# CDR Substitutions in a Nanobody Against a Cupin Domain-Containing Protein

The target is a cupin domain-containing protein.

Target sequence: MPEPHHEAVELEKILEEARAAGDRWREFLRAGMFSAGVYRLSAGETDDQTPHAEDEIYYVLAGRAELEVEGKRRAVEPGSIAFVAKLAEHRFVDIAEDLELLVIFAPPET

Starting nanobody: QVQLVESGGGLVQAGGSLRLSCAASGRTHMIGTTAWFRQAPGKEREFVAAVKWNGDTEYADSVKGRFTISRDNAKNTVFLQMNSLKPEDTAVYYCAATSNNKLPTTAEEYKYWGQGTQVTVSS

Predicted complex (target, then binder):
């Protein structure tokens, strides 16, 4: 099915659907140059990401944790925005409160 | 994109044991639940066991007490320890994964599938 050429979405509705399904990851947008989804991690969970070919932006919607990029940690909280360049090692660590994140990948996540 | 590869299948006598492995690669952090299904010739694919990221598990009644699903510290590999095997356990065993965190037991809930590994239990 082709994706729409334009789209407006309500993020709270996407989060409600992801919470109801129990999704850790739920993509809601796929375009030619980027894709977007919500990523949800529980407090105490291990985030075991490996480097990937896409640049990405995280926007923290809820929760508290540290983002570790190439071994360096920075606290994140609602409203935090982080850019992670392609191929960088990164993961969320010390997740103190359940995280909900908007994630944008460029190019689209594969 | 998640790739799953099963290993550890084979021929074993009734009453014996076998350990299956499911190695995941790709976007493994997007997996919420990993499960084993099995399919005997002429039958529909049947749920065996599931484990989610935090170690919580679900089992089919037919395998409870005999099979144990687990994941290692690296989280990229899920195991199925199969003890007290019976001829009825003979099937192709498939590893499957989904982003869903609720330990779903129906195959339609699983997006990613391995190629399967044969388990044969002789009398």
């Amino acid at each position: 099915m082709p994706e729409p050429h334009h789209e407006a979405v309500e993020l709270e509705k996407i989060l409600e659907e992801a919470r109801a399904a129990g999704d850790r990851w739920r993509e809601f947008l796929r375009a030619g140059m980027f894709s977007a989804g919500v990523y949800r991690l529980s407090a105490g969970e291990t985030d075991d990401q490996t480097p990937h070919a896409e640049d990405e932006i995280y926007y923290v919607l809820a929760g508290r944790a540290e983002l570790e990029v190439e071994g360096k940690r920075r606290a994140v909280e609602p409203g935090s925005i982080a850019f992670v360049a392609k191929l960088a090692e990164h993961r969320f660590v010390d997740i103190a409160e359940d995280l909900e994140l908007l994630v944008i990948f460029a190019p689209p996540e594969t | 994109q998640v790739q799953l590869v099963e290993s550890g299948g084979g021929l074993v006598q009734a009453g014996g044991s076998l350990r299956l492995s499911c190695a995941a690669s790709g976007r493994t952090h997007m997996i919420g639940t990993t499960a084993w299904f099995r399919q005997a010739p002429g039958k529909e694919r049947e749920f065996v066991a599931a484990v989610k990221w935090n170690g919580d598990t679900e089992y089919a009644d037919s395998v409870k007490g005999r099979f144990t699903i687990s994941r290692d510290n690296a989280k990229n590999t899920v195991f199925l320890q199969m003890n007290s095997l019976k001829p009825e356990d003979t099937a192709v065993y498939y590893c499957a994964a989904t982003s869903n965190n609720k330990l779903p037991t129906t195959a339609e809930e699983y997006k990613y599938w391995g190629q399967g590994t044969q388990v044969t239990v002789s009398s």

All structures here are predicted, and whether a substitution strengthens, weakens or preserves binding is likewise a computed judgment, not a measurement. Residues are numbered sequentially along each chain.

## The CDR1 loop

The first variant carries G32D, in the binder's CDR1. The starting nanobody, which serves as the parent, has no reliable predicted placement on the target, so the contacts of G32 are unknown. The modelled interface deteriorates, and the parent stays. D32 has no dependable placement either, so contacts cannot explain the result. What is certain is that the substitution adds a side chain and a negative charge where there was neither.

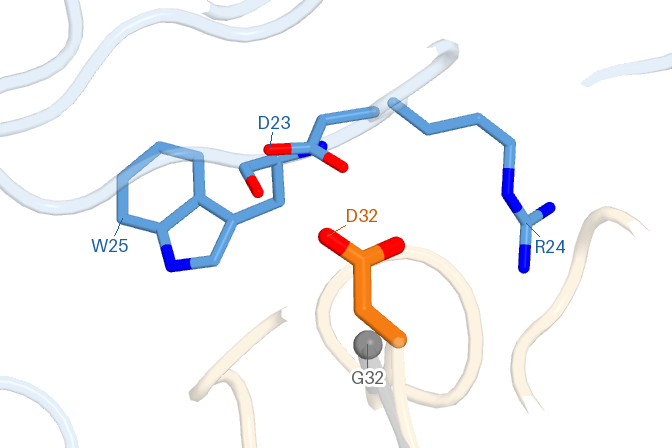
Close-up of G32D near target residues D23, R24 and W25, with the old side chain gray, the new one orange and the target's residues blue; the old binder is laid onto the new pose. Throughout, dashed lines are the polar contacts of just the one model drawn; the discussion ignores those that don't recur across predictions.

M30F changes another CDR1 residue of the same parent. Here too, the contacts of M30 cannot be read with confidence. The modelled interface improves, and F30 is carried forward. The complex now has a confident predicted pose, in which F30 packs against the target's W25, Y39, F105 and E109. An aromatic ring probably suits this largely aromatic patch better than methionine's flexible chain.

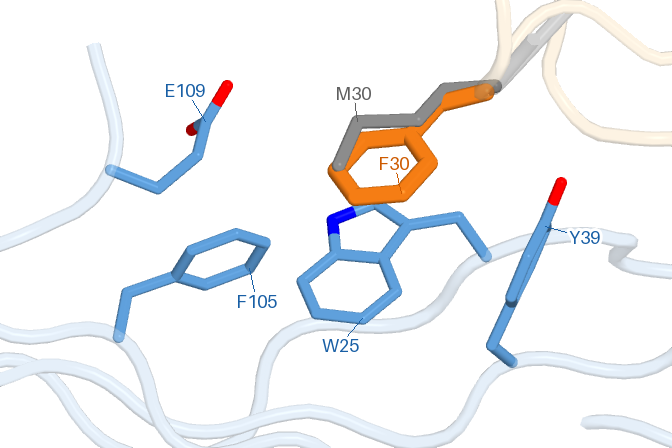
Close-up of M30F near target residues W25, Y39, F105 and E109.

In the next variant, G32W returns to position 32, now beside F30. In the parent, G32 makes only slight contact with the target's R24. By the model, the variant is far less likely to bind, so it is set aside. The confident pose is lost, and no contacts can be assigned to W32. Size is a plausible reason: a bulky indole replaces a residue with no side chain, close to the target surface.

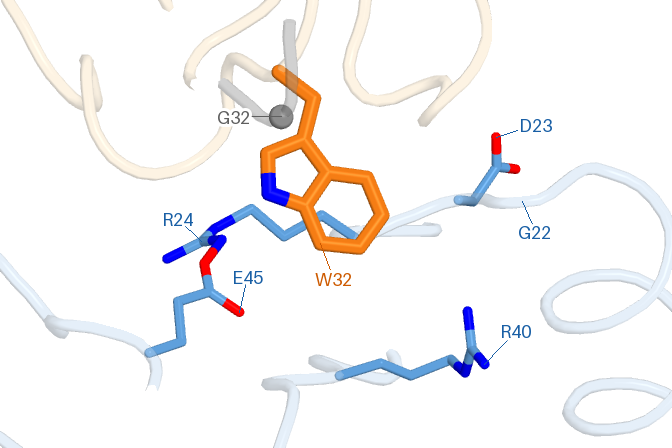
Close-up of G32W near target residues G22, D23, R24, R40 and E45.

H29P alters the residue just before F30. H29 bonds through its backbone to the target's R24, packs on Y39, D48 and Q49, and also hydrogen-bonds to Q49. The substitution is computed to be unfavorable, and H29 remains in the parent. No trustworthy pose is left to show what P29 touches. Proline is rigid and lacks histidine's polar side chain, so it may be unable to keep up this mix of backbone and side-chain contacts.

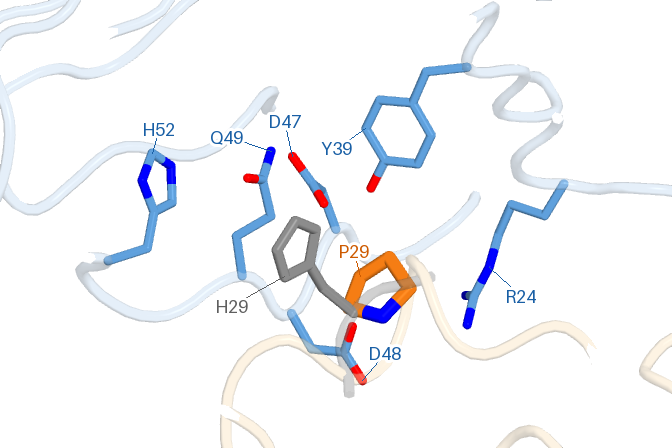
Close-up of H29P near target residues R24, Y39, D47, D48, Q49 and H52.

F30I swaps the phenylalanine for a smaller, branched aliphatic residue. In the parent, F30 lies against the target's W25, Y39, F105 and E109. The variant is less likely to bind, by the model, and F30 is kept. The predicted placement is again uncertain, so the contacts of I30 are unknown. Isoleucine is hydrophobic but not aromatic, which suggests that greasiness alone does not satisfy this patch.

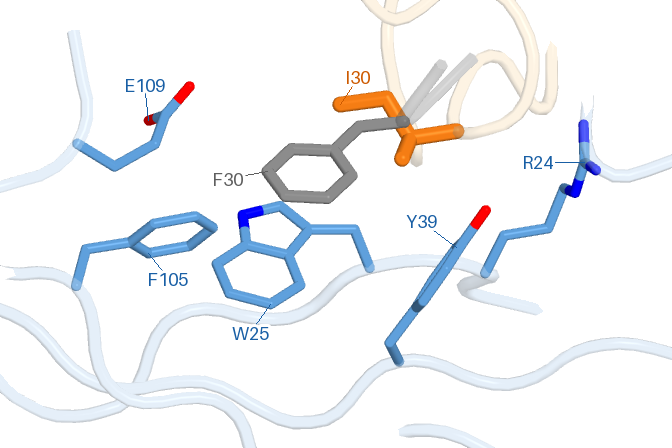
Close-up of F30I near target residues R24, W25, Y39, F105 and E109.

## CDR2 and the start of CDR1

W53R moves to the binder's CDR2, where W53 packs on the target's R24 and E45. The modelled interface improves, and R53 joins the parent. The new side chain still packs on R24 and forms a salt bridge with the target's D48. It also brings one positive charge close to another, at R24. The likely benefit is the pairing with acidic D48, which seems to outweigh that repulsion.

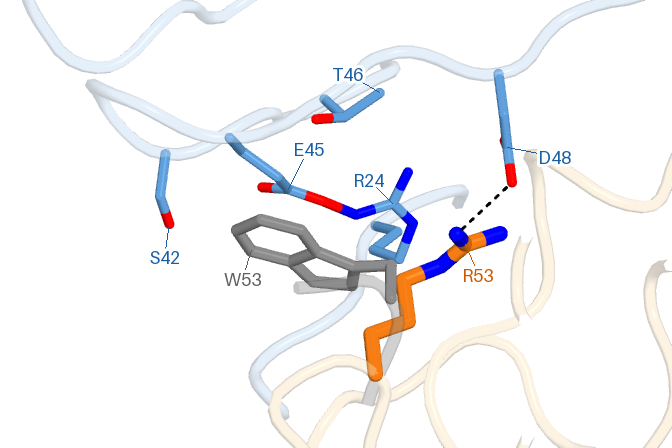
Close-up of W53R near target residues R24, S42, E45, T46 and D48.

R27K exchanges one basic residue for another near the start of CDR1. R27 packs on the target's H52, F105 and E109, and forms salt bridges with E54 and E109. The substitution is computed to be strongly favorable, and K27 is carried forward. It keeps all of these contacts and adds a side-chain hydrogen bond to the backbone of T110. Since the charge is unchanged, that bond is the only visible difference, and it seems too small to account for so large a predicted gain.

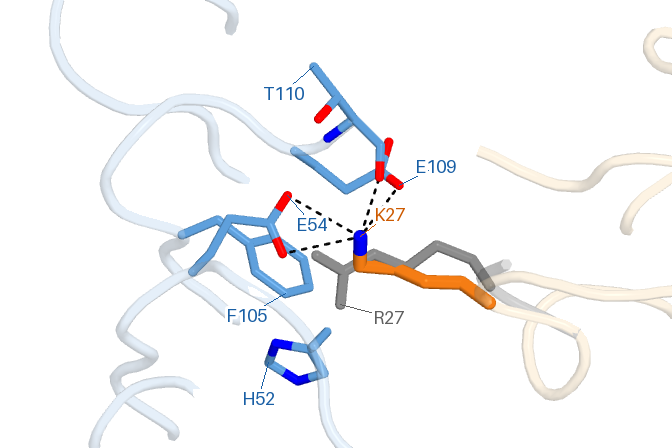
Close-up of R27K near target residues H52, E54, F105, E109 and T110.

## The CDR3 tip and the CDR1 edge

K102M lies in CDR3. The side chain of K102 hydrogen-bonds to the backbone of the target's A20 and packs on A21. The computed outcome is about level with the parent, which is retained. M102 gives up those contacts and packs on G22 instead. Hydrophobic contact may roughly compensate for the lost hydrogen bond.

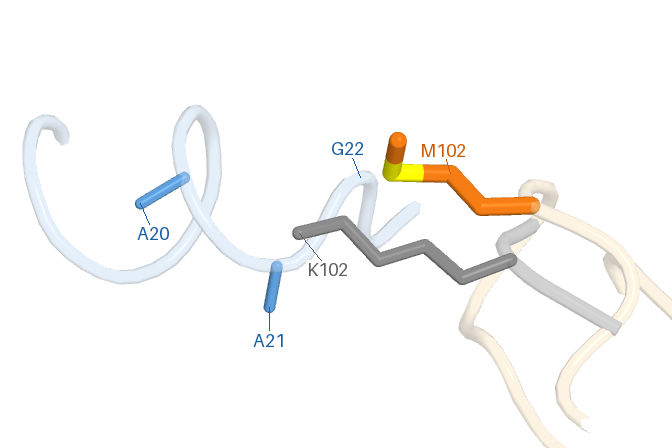
Close-up of K102M near target residues A20, A21 and G22.

H29S revisits the CDR1 histidine. In the current parent, H29 makes a backbone hydrogen bond to the target's R24, packs on Y39 and Q49, and hydrogen-bonds to Q49. Predicted binding is essentially preserved, and the parent goes on with H29. S29 keeps the backbone bond to R24, hydrogen-bonds to Y39, and packs on D48 and Q49. Serine is smaller but still polar, so it can plausibly exchange one hydrogen bond for another.

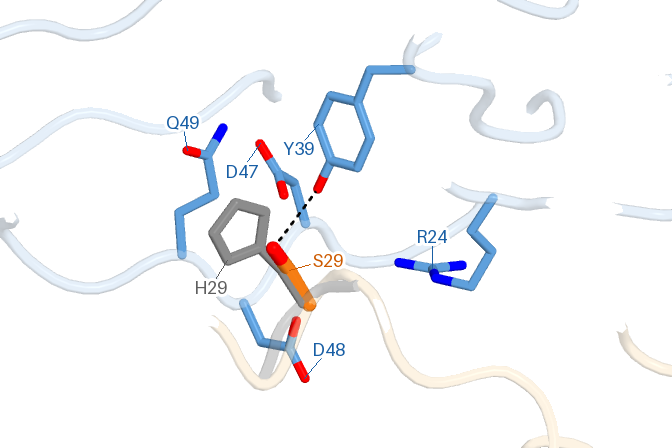
Close-up of H29S near target residues R24, Y39, D47, D48 and Q49.

G26R places a long, charged side chain at the edge of CDR1, where G26 just grazes the target's T50. The model sees little difference, and G26 stays. R26 only skims T50 and T110. With no acidic partner among its contacts, the added charge apparently has little to work with.

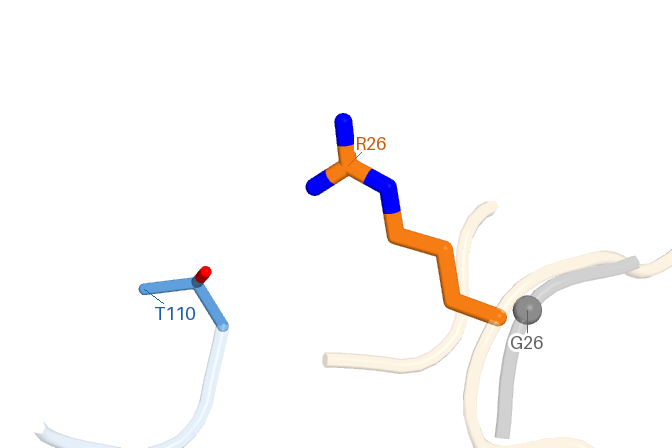
Close-up of G26R near target residue T110.

## CDR2 beside CDR3

R53Y replaces the CDR2 arginine. In the parent, R53 packs on the target's R24, despite the like charge, and forms a salt bridge with D48. The modelled interface deteriorates sharply, and R53 is retained. Y53 still packs on R24, but a neutral tyrosine cannot form the salt bridge, a probable part of the loss. Other contacts shift as well: H29 loses its hydrogen bond to Q49, and S99 and N101 lose backbone pairings with R24 and G22. The damage therefore cannot be pinned on the missing charge alone.

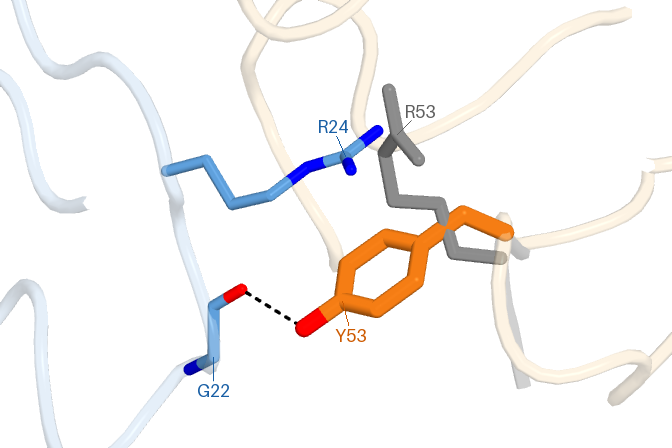
Close-up of R53Y near target residues G22 and R24, with the old binder laid onto the new pose.

N101L alters a CDR3 residue whose backbone pairs with the backbone of the target's G22. The variant is predicted to bind about as well as the parent, which is unchanged. L101 keeps that pairing and adds packing on R24. Elsewhere, R53 gains a salt bridge with the target's E45, while I31 loses a backbone hydrogen bond to R24. Because the contact seen at N101 runs through the backbone, the side chain may matter little here.

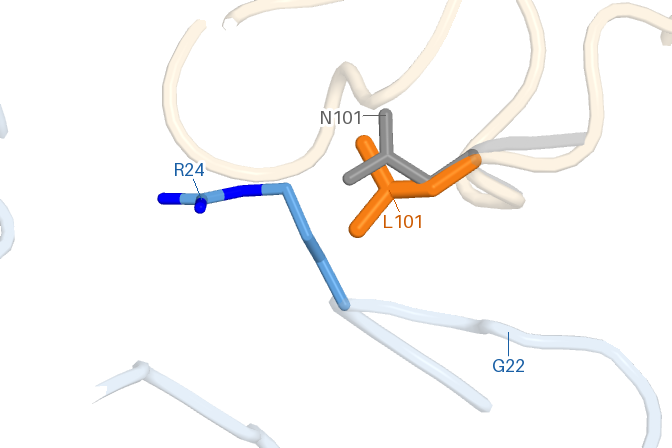
Close-up of N101L near target residues G22 and R24.

N100S shortens the neighboring CDR3 side chain. N100 makes only glancing contact with the target's A21, G22 and D23. The variant is more likely to bind, by the model, and S100 enters the parent. Its side chain hydrogen-bonds to the backbone of A21, and its own backbone bonds to D23. Nearby, S99 now packs on D23 and K102 on G22. A small polar residue may let this stretch of CDR3 sit closer to the target.

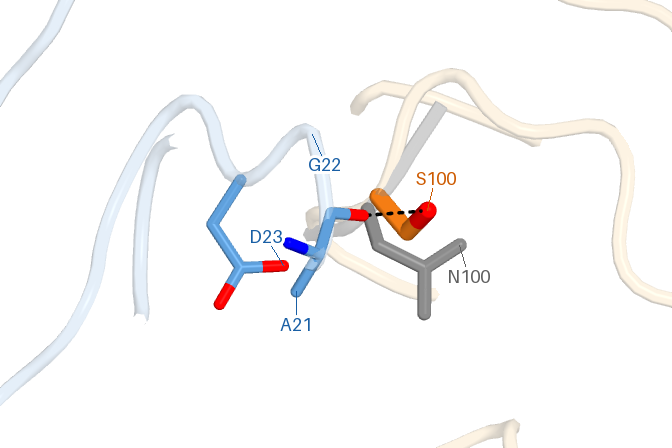
Close-up of N100S near target residues A21, G22 and D23.

## CDR1 and CDR2 revisited

K27R puts arginine back near the start of CDR1. K27 packs on the target's H52, F105 and E109, forms salt bridges with E54 and E109, and hydrogen-bonds to the backbone of T110. The substitution is computed to be unfavorable, so K27 remains. Yet R27 reproduces every one of those contacts, including the bond to T110. The only listed shifts are at H29, which packs on D48 but loses its hydrogen bond to Q49. The contacts at position 27 do not explain the preference for lysine.

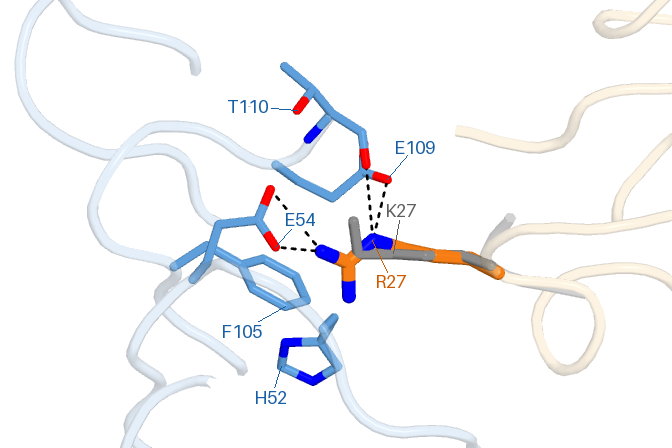
Close-up of K27R near target residues H52, E54, F105, E109 and T110.

F30G removes the side chain that packs on the target's W25, F105 and E109. The modelled interface becomes far worse, and the parent keeps F30. No confident placement survives, so the contacts of G30 are unknown. Glycine has nothing with which to cover the aromatic patch, which probably accounts for the loss.

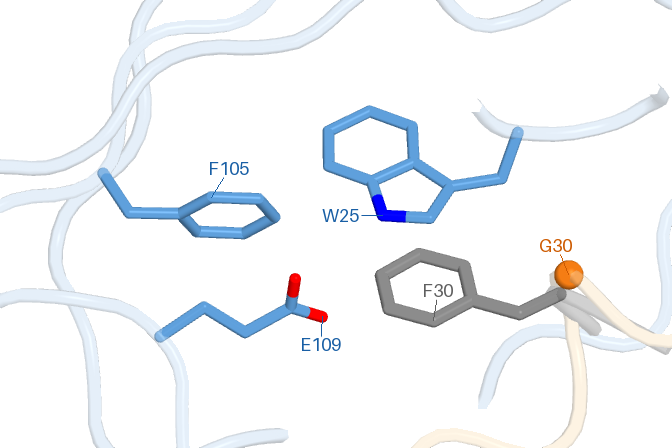
Close-up of F30G near target residues W25, F105 and E109.

R53W puts tryptophan in CDR2 in place of R53, which in this parent packs on the target's R24, near its like charge, without a salt bridge to D48. The model finds the variant less likely to bind, and R53 is kept. W53 packs on S42 and E45 instead. Losing a positive charge near acidic E45 and D48 may contribute, though with no salt bridge in the parent the contacts give only partial support.

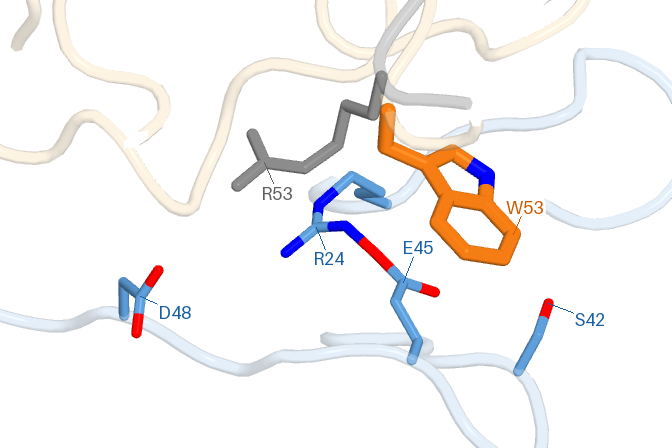
Close-up of R53W near target residues R24, S42, E45 and D48.

The overall best design is therefore the parent carrying M30F, W53R, R27K and N100S, and its modelled interface is far better than that of the starting nanobody.

Final nanobody: QVQLVESGGGLVQAGGSLRLSCAASGKTHFIGTTAWFRQAPGKEREFVAAVKRNGDTEYADSVKGRFTISRDNAKNTVFLQMNSLKPEDTAVYYCAATSSNKLPTTAEEYKYWGQGTQVTVSS

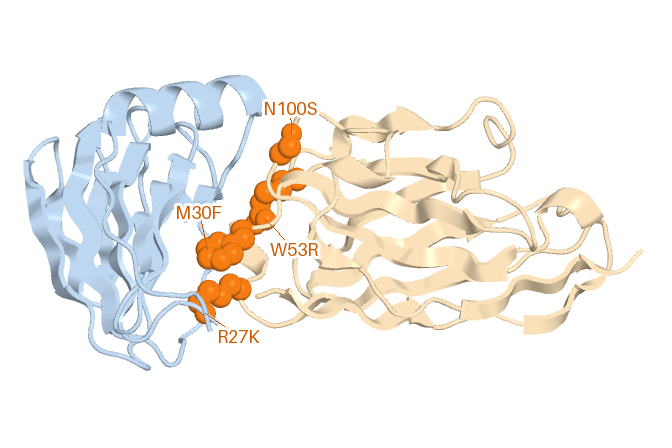
The whole final complex, with the target pale blue, the binder pale orange, and the side chains that differ from the start shown as orange spheres.

## What this target wants from a binder

The predictions favor an aromatic anchor in CDR1. Phenylalanine at position 30 covers the target's W25 and F105, while methionine, isoleucine and glycine all fare worse there. Beside it, position 27 calls for a positive charge facing E54 and E109. Lysine is preferred to arginine, for reasons the contacts do not reveal.

In CDR2, arginine at position 53 is favored over tryptophan and tyrosine. Acidic D48 and E45 offer a likely reason, but a tentative one, since the final model shows no salt bridge there and R24 sits close by.

In CDR3, a small polar serine at position 100 is preferred to asparagine, and residues 99 to 101 meet the target's 21–25 stretch largely through hydrogen bonds involving backbone. Leucine at 101 and methionine at 102 are tolerated, as are serine at 29 and arginine at 26, but none brings a predicted gain.

The predictions advise against proline at position 29, where the backbone bonds to R24, and against replacing G32 with either aspartate or tryptophan. They also caution against trading the aromatic ring at 30 for an aliphatic side chain, or the charge at 53 for a neutral ring.